The target is a RidA family protein from Rhodobacterales.

Target sequence: MVNSIYSKNLPTHENPIPHAAKVNNLIMSSAISGKDKNTGLYSPEKESQIKIAFKYFRELLASCNCSPQDVIKIDMFFQDKNDRTLVNKFWEETYPNINLRPARHSHQSALPKGCIFQITFTALKKD

Starting antibody Fv, with its heavy (HC) and light (LC) chains each numbered sequentially: VH: QVQLQESGPGLVKPSETLSLTCAVSGYSNISLYDLGWIRQPPGKGLEWIGSILAGILKEYNPSLKSRVTISVDTSKNQFSLKLSSVTAADTAVYYCAGETLFSVGFSNWGQGTLVTVSS VL: QSVLTQPPSVSAAPGQKVTISCSGSSSNGGGWFVSWYQQLPGTAPKKLIYDNDNRPSGIPDRFSGSKSGTSATLGITGLQTGDEADYYCGTTDPKHGIVFGGGTKLEIK

Predicted complex (target, then binder):
């Protein structure tokens, strides 16, 4: 039975969707972006937007009783795929051990106005 | 090396506004630095007041939110606190603090400044 | 209210090991991330541990952190007289933002 997860620390979605869904130990997220949850706007500075998205990623994992080490796959969506190198410093800080990194796949996608970056993840919670 | 230094009046009268400034040095992109205000009443524990994350996302302790204004001025590398309608319960050492990591909390702290609320 | 509970004090002899507990009152289960701080007398806090068990650069490995459920623990081995300080845990709570424990005074005797 699917359990929906809503986090008060993340921006609410405009559509009627949860921040993540869980079946047993498997968790899959909806889109996570660097939106300012108070204004609904995105920073014009790309690195600030990416940093905020990673902070929400970590907060959503905590709401799912998970850590970054439970993540198996991260999909990243870019308005401009050339921006994927801006992610690497935040990625390496989150996953410093090269042998413990999840799979990562970058996609170029049409994103909402002002949004340059989104994450989705798949995690398997350990007992 | 990032350094933070608090400044402002050490004495504030009840019902007035406490106003502090934190000078941030040693980091060229203050907008990527998470900044927070924390206070500690004499002989007591730490209390988080509020933060600005990644230069834009403001968060506040709900118990203080109605009285707190925080801001950052990137042109001056300054981070500011205003706490309105103070009482003796607001007497504390006030710290500004910063974090470049994604982790909870703060790695870099100012030396702290004592603010006394007294007639 | 989400409140982090720490023992008010612990004591041990030089060279020994001590642990300091931090219990959350929230029902976040195992998903919370804990930081630990050392505050020497008259100084600002210093971060010792982040994300439950990671040490910032420059923190000796005799400081360690762990977490089980809603309980987190700071371990200090090879105790030195310079370790006499107040120790705080901290975390982010969904309702209250950043919260700190009440602090634990470590006495070296």
């Amino acid at each position: 039975m699917v359990n929906s997860i809503y986090s008060k620390n993340l921006p609410t979605h405009e559509n009627p969707i949860p921040h993540a869904a869980k079946v047993n130990n498997l968790i899959m997220s909806s889109a996570i972006s660097g939106k300012d949850k108070n204004t609904g706007l995105y920073s014009p500075e790309k690195e600030s937007q990416i940093k905020i998205a990673f902070k929400y990623f970590r907060e959503l994992l905590a709401s799912c009783n998970c850590s970054p080490q439970d993540v198996i796959k991260i999909d990243m969506f870019f308005q401009d795929k050339n921006d994927r190198t801006l992610v690497n410093k935040f990625w390496e800080e989150t996953y410093p051990n090269i042998n413990l990194r999840p799979a990562r796949h970058s996609h170029q996608s049409a994103l909402p106005k002002g949004c340059i970056f989104q994450i989705t993840f798949t995690a398997l919670k350990k007992d | 090396q990032v350094q933070l230094q608090e400044s402002g009046p050490g004495l504030v009268k009840p019902s007035e506004t406490l106003s502090l400034t934190c000078a941030v040095s040693g980091y060229s992109n203050i907008s990527l630095y998470d900044l927070g205000w924390i206070r500690q009443p004499p002989g007591k524990g730490l209390e988080w007041i509020g933060s600005i994350l990644a230069g834009i996302l403001k968060e506040y302790n709900p118990s203080l939110k109605s009285r707190v204004t925080i801001s950052v001025d990137t042109s001056k590398n300054q981070f500011s606190l205003k706490l309105s309608s103070v009482t003796a319960a607001d007497t504390a050492v006030y710290y500004c603090a910063g974090e470049t990591l994604f982790s909870v909390g703060f790695s870099n702290w100012g030396q702290g400044t004592l603010v006394t609320v007294s007639s | 209210q989400s409140v982090l509970t720490q023992p008010p004090s612990v004591s041990a002899a030089p060279g020994q090991k001590v642990t300091i507990s931090c219990s959350g009152s929230s029902s976040n289960g195992g998903g919370w991330f804990v930081s630990w701080y050392q505050q020497l007398p008259g100084t600002a806090p210093k971060k010792l541990i982040y994300d439950n068990d990671n040490r910032p650069s420059g923190i000796p490995d005799r400081f360690s952190g762990s977490k089980s459920g809603t309980s987190a623990t700071l371990g200090i081995t090879g105790l030195q007289t310079g370790d006499e300080a107040d120790y705080y845990c901290g975390t982010t709570d969904p309702k209250h933002g950043i919260v700190f424990g009440g602090g634990t005074k470590l006495e070296i005797k």

All complex structures here are predicted, and every effect on binding is computed from their interfaces rather than measured.

The first variant is HC L57->I, in CDR-H2, where the leucine rests against target K37. It ranks about level with the start. The isoleucine lies against target D36 and I52 instead, so moving the branch point seems to trade one contact for others of similar worth. The leucine stays.

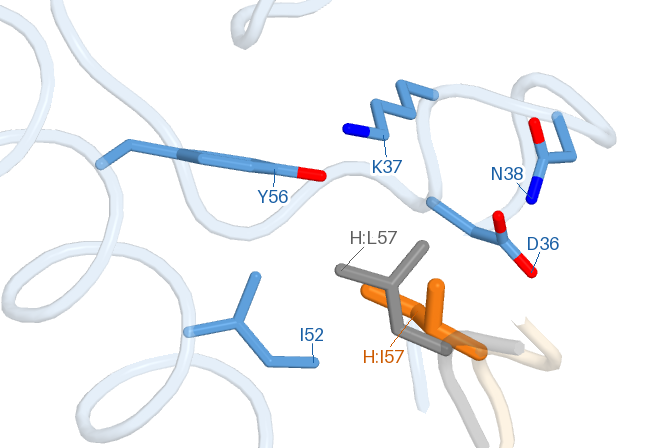
HC L57->I near target D36, K37, N38, I52 and Y56, with the old side chain gray, the new one orange and target residues blue. Each close-up shows one of several predicted models, with close polar atoms joined by dashes; a bond that most other predictions lack is treated as absent in the text.

HC L57->N puts a polar amide in place of that same leucine beside target K37. The modelled interface deteriorates sharply, and the antibody can no longer be placed reliably on the target. There are no contacts to interpret, but since isoleucine is tolerated, the position probably prefers a hydrophobic side chain.

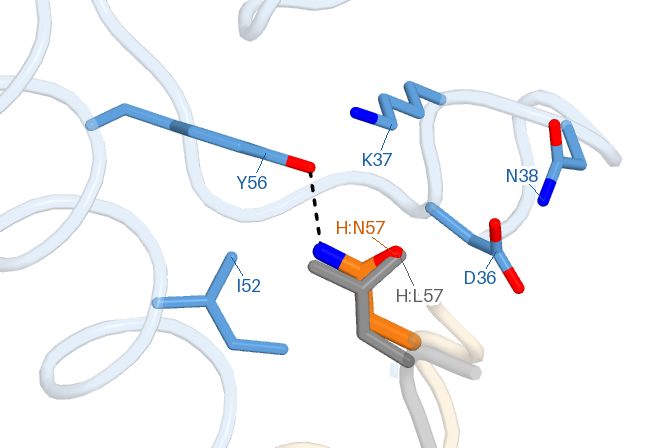
HC L57->N, shown with target D36, K37, N38, I52 and Y56.

Next comes HC L32->I/L101->M. In CDR-H1, HC L32 touches target E47 and S48 and hydrogen bonds through its backbone to target K51; in CDR-H3, HC L101 leans on target E93. This variant ranks higher and becomes the best design so far. The isoleucine keeps the contacts with target E47 and K51, the methionine stays on target E93, and neighbouring HC F102 gains packing against target K55 and T94. The reshaped hydrophobic side chains may let CDR-H3 settle better, though neither change can be credited alone.

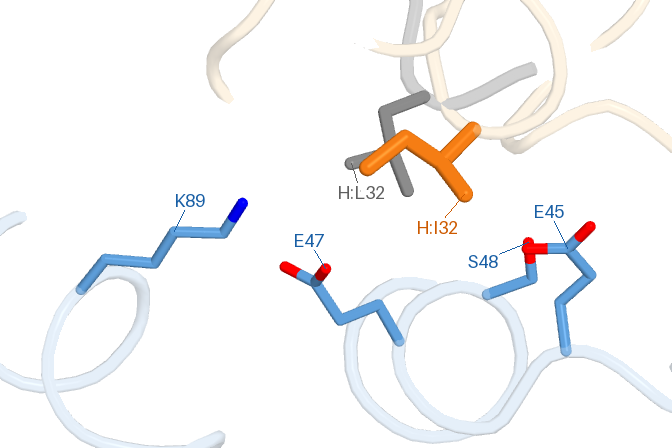
HC L32->I with target E45, E47, S48 and K89.

LC G30->H adds a side chain at a CDR-L1 position that has no consistent contact with the target. The ranking hardly moves. The histidine reaches target N65, but touching this loop residue apparently adds little, and the glycine is kept.

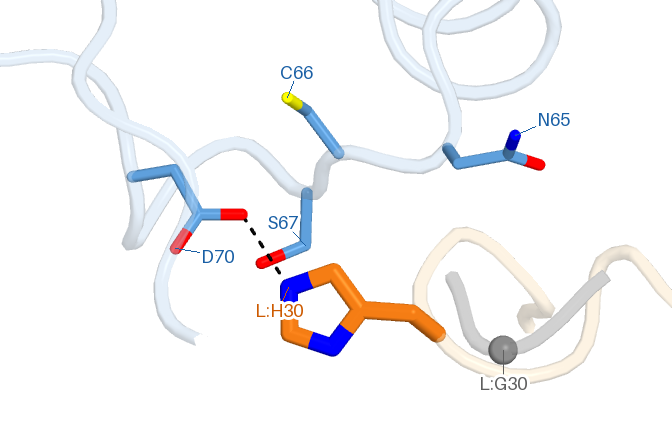
LC G30->H near target N65, C66, S67 and D70, with the earlier binder overlaid on the new pose.

In CDR-H2, HC L57->N/E59->D alters a leucine that now only grazes target D36, K37, N38 and Y56, and a glutamate that forms a salt bridge with target K37. The pair ranks far below the best design so far. The asparagine meets target D36 and hydrogen bonds to target N38, while the aspartate, one methylene shorter than glutamate, finds no lasting partner. The lost salt bridge may contribute, but the asparagine was already damaging alone in the starting design.

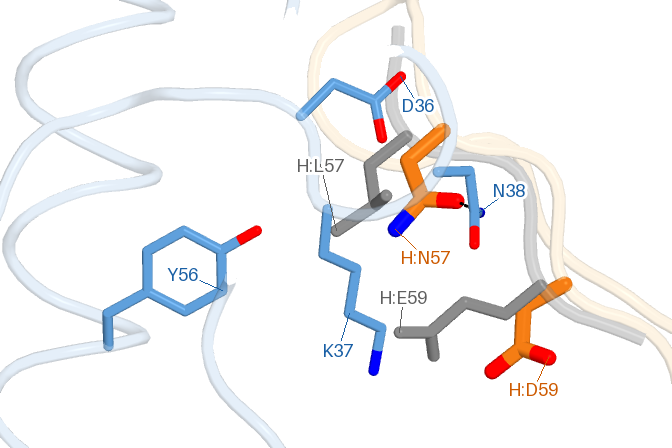
HC L57->N/E59->D beside target D36, K37, N38 and Y56.

HC N29->L replaces the CDR-H1 asparagine that hydrogen bonds to target E45. Here the modelled interface deteriorates badly. Leucine is similar in size, but its side chain cannot donate a hydrogen bond, and it makes no stable contact. The backbone bonds from HC I32 to target K51 and from HC F102 to target K55 also disappear, suggesting that the asparagine helps position more than its own loop.

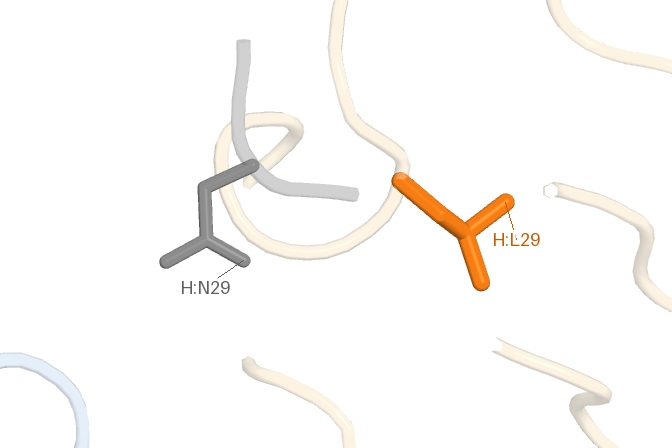
HC N29->L, with the earlier binder overlaid on the new pose and no target residue near enough to draw.

LC F33->Y adds a hydroxyl to the CDR-L1 ring that sits against target R58 and P68. The modelled interface improves, and the tyrosine is carried forward. The ring keeps both contacts, and its hydroxyl hydrogen bonds to the backbone of target R58. The benefit probably comes from adding a polar anchor to this target helix while preserving the aromatic packing.

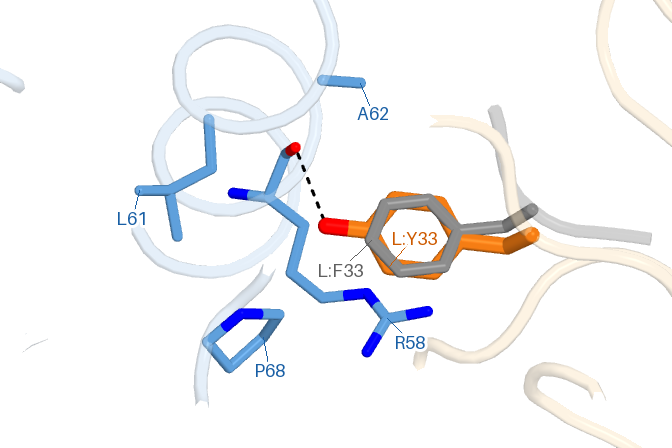
LC F33->Y among target R58, L61, A62 and P68.

HC Y33->P/A54->I spans CDR-H1 and CDR-H2. The tyrosine only brushes target K51, whereas the alanine nestles against target S48, K51 and I52, with its backbone hydrogen bonded to that serine. This variant ranks much lower. The proline has no regular contact, the isoleucine retains only packing on target S48, and the salt bridge from HC E59 to target K37 is lost. Isoleucine may be too bulky so close to the helix, or proline may distort CDR-H1; the pair does not separate these possibilities.

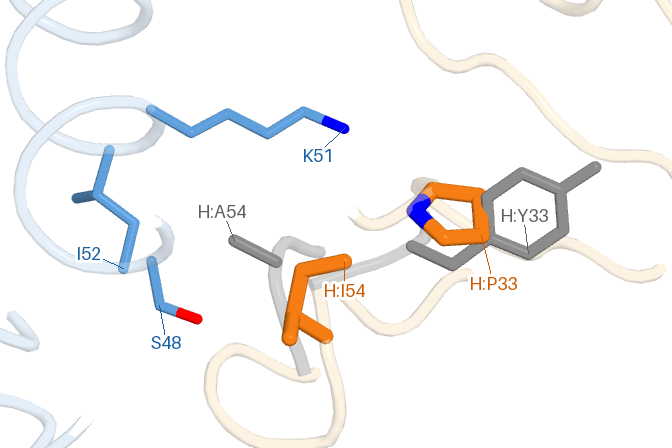
HC Y33->P/A54->I with target S48, K51 and I52.

HC Y33->K changes only that tyrosine at the edge of target K51. It ranks about the same as the best design so far and is not adopted. The lysine is just as peripheral, and although the backbone bonds from HC T100 to target K51 and from HC F102 to target K55 drop out, the aromatic ring itself appears dispensable.

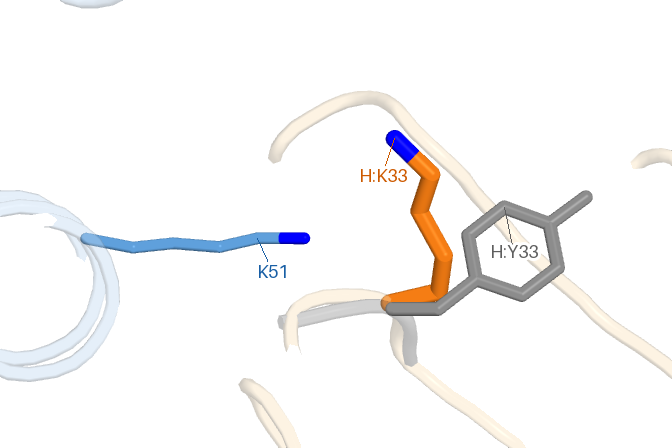
HC Y33->K next to target K51.

HC F102->A removes a CDR-H3 ring that contacts target K51, K55, R58, F90, E93 and T94, at a residue whose backbone also bonds to target K55. The modelled interface improves greatly, making this the best design so far. The methyl group fits against target F54 and F90, and the backbone now bonds to both target K55 and E93. Nearby, HC E99 gains a backbone bond to target K51, HC M101 reaches target K89 and HC I32 reaches target E45, although HC A54 loses target K51 and HC E59 loses its salt bridge. For all its contacts, the ring probably held the loop off the target helices, and alanine lets the main chain approach.

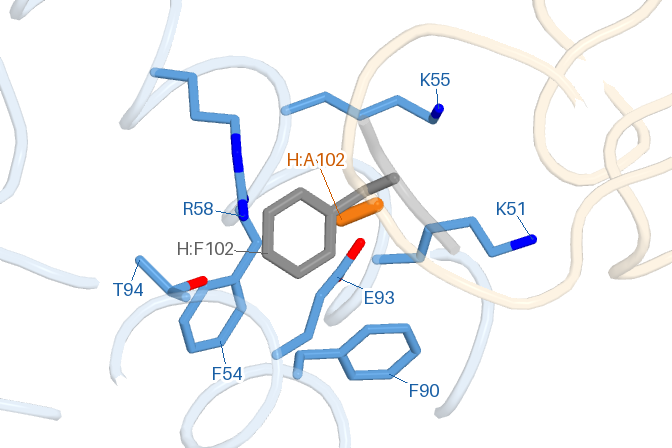
HC F102->A surrounded by target K51, F54, K55, R58, F90, E93 and T94.

With that alanine in place, HC I32->D/S103->K introduces two charges. The isoleucine lies against target E45 and E47, with a backbone bond to target K51, and the CDR-H3 serine bonds to target E93 through both backbone and hydroxyl. The variant ranks far lower and yields no dependable pose. Aspartate would plausibly be repelled by the two glutamates, and lysine, despite its complementary charge, may be too long to replace the serine. Either change could be responsible.

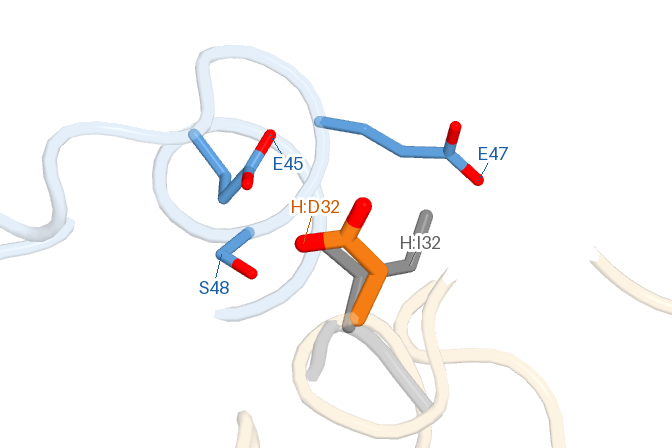
HC I32->D near target E45, E47 and S48, with the variant overlaid on the earlier design's pose.

HC D34->Y exchanges the CDR-H1 aspartate that forms salt bridges with target K51 and K55. A steep fall in rank follows. The tyrosine merely skims the lysines, and HC A54 loses its hold on target S48 and I52, while HC L53 comes against target K51 and I52. The lysines lie one helical turn apart, well placed to share a compact carboxylate, and a large neutral ring likely both removes that pairing and displaces CDR-H2.

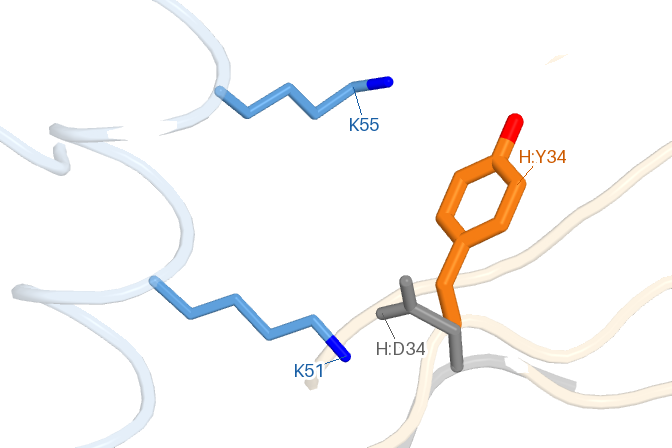
HC D34->Y facing target K51 and K55.

HC A102->Q puts a longer, polar side chain where the alanine meets target F54 and F90 and makes backbone bonds to target K55 and E93. The modelled interface deteriorates markedly. Glutamine keeps the aromatic neighbours and adds hydrogen bonds to target E93, T94 and the backbone of F90. However, target K55 loses both its bond to this residue's backbone and its salt bridge with HC D34. As with phenylalanine, extra bulk here seems to cost the surrounding interface more than it gains locally.

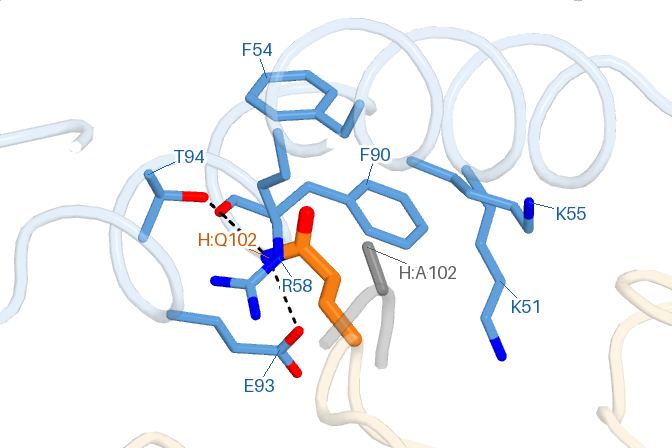
HC A102->Q with target K51, F54, K55, R58, F90, E93 and T94.

One residue earlier, HC M101->P replaces the methionine lying along target K89 and E93. This ranks far beneath the best design so far. Proline touches target F90 and takes a backbone bond from target K51, but HC I32 and HC E99 lose theirs to that lysine, and target K55 switches from HC D34 to HC E59. Where leucine and methionine are flexible, the proline ring probably reshapes CDR-H3 and upsets the network around the lysines.

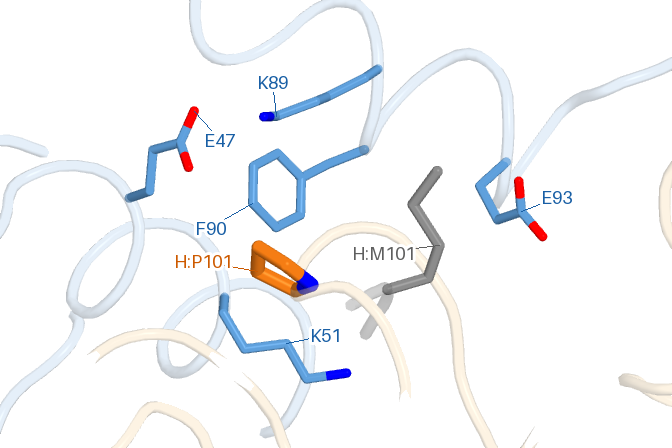
HC M101->P near target E47, K51, K89, F90 and E93.

LC G29->A/Y50->S changes a CDR-L1 glycine with no persistent contact and a framework tyrosine that rests on target E93 and hydrogen bonds to its backbone. The modelled interface deteriorates severely. Neither new residue engages the target steadily. LC Y33 loses its bond to target R58, LC N54 leaves target P96 and HC A102 leaves target F54, while LC W32 picks up target N9 and E59. Serine is likely too short to stand in for the tyrosine, though an effect of the alanine on CDR-L1 cannot be excluded.

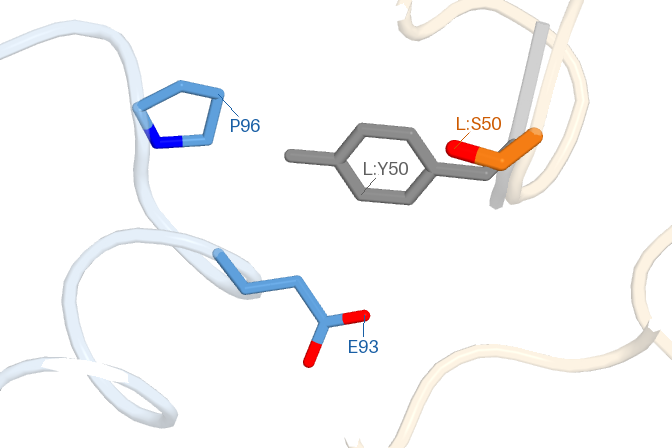
LC Y50->S beside target E93 and P96.

The best design overall carries HC L32->I/L101->M/F102->A and LC F33->Y. It ranks far higher than the start, and its interface is predicted with confidence.

Final sequence: VH: QVQLQESGPGLVKPSETLSLTCAVSGYSNISIYDLGWIRQPPGKGLEWIGSILAGILKEYNPSLKSRVTISVDTSKNQFSLKLSSVTAADTAVYYCAGETMASVGFSNWGQGTLVTVSS VL: QSVLTQPPSVSAAPGQKVTISCSGSSSNGGGWYVSWYQQLPGTAPKKLIYDNDNRPSGIPDRFSGSKSGTSATLGITGLQTGDEADYYCGTTDPKHGIVFGGGTKLEIK

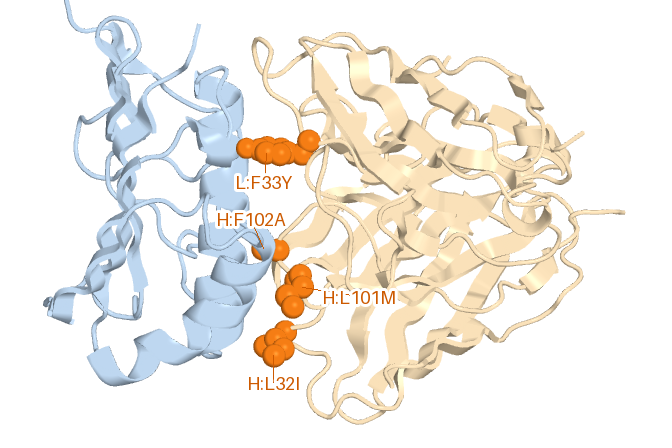
The final complex, with the target pale blue, the binder pale orange and the side chains that differ from the start as orange spheres.

The predictions favor a binder organized around target K51, K55 and E93. The lysines call for a short acid at HC 34, supported by backbone hydrogen bonds from HC I32 and CDR-H3. Target E93 is held by a flexible hydrophobic residue at HC 101, serine at HC 103 and tyrosine at LC 50. At HC 102, against target F54 and F90, a small side chain is strongly preferred, with alanine ranking far above both phenylalanine and glutamine.

Around this core, the models favor a hydrogen bond donor at HC 29 for target E45, tyrosine at LC 33 for the backbone of target R58, and leucine or isoleucine at HC 57. HC 33 and LC 30 appear more permissive. They disfavor bulk at HC 102, proline at HC 101, asparagine at HC 57 and an aromatic ring in place of the HC 34 acid. Paired changes also warn, less conclusively, against an acid at HC 32, a larger residue at HC 54, lysine at HC 103 and a short side chain at LC 50.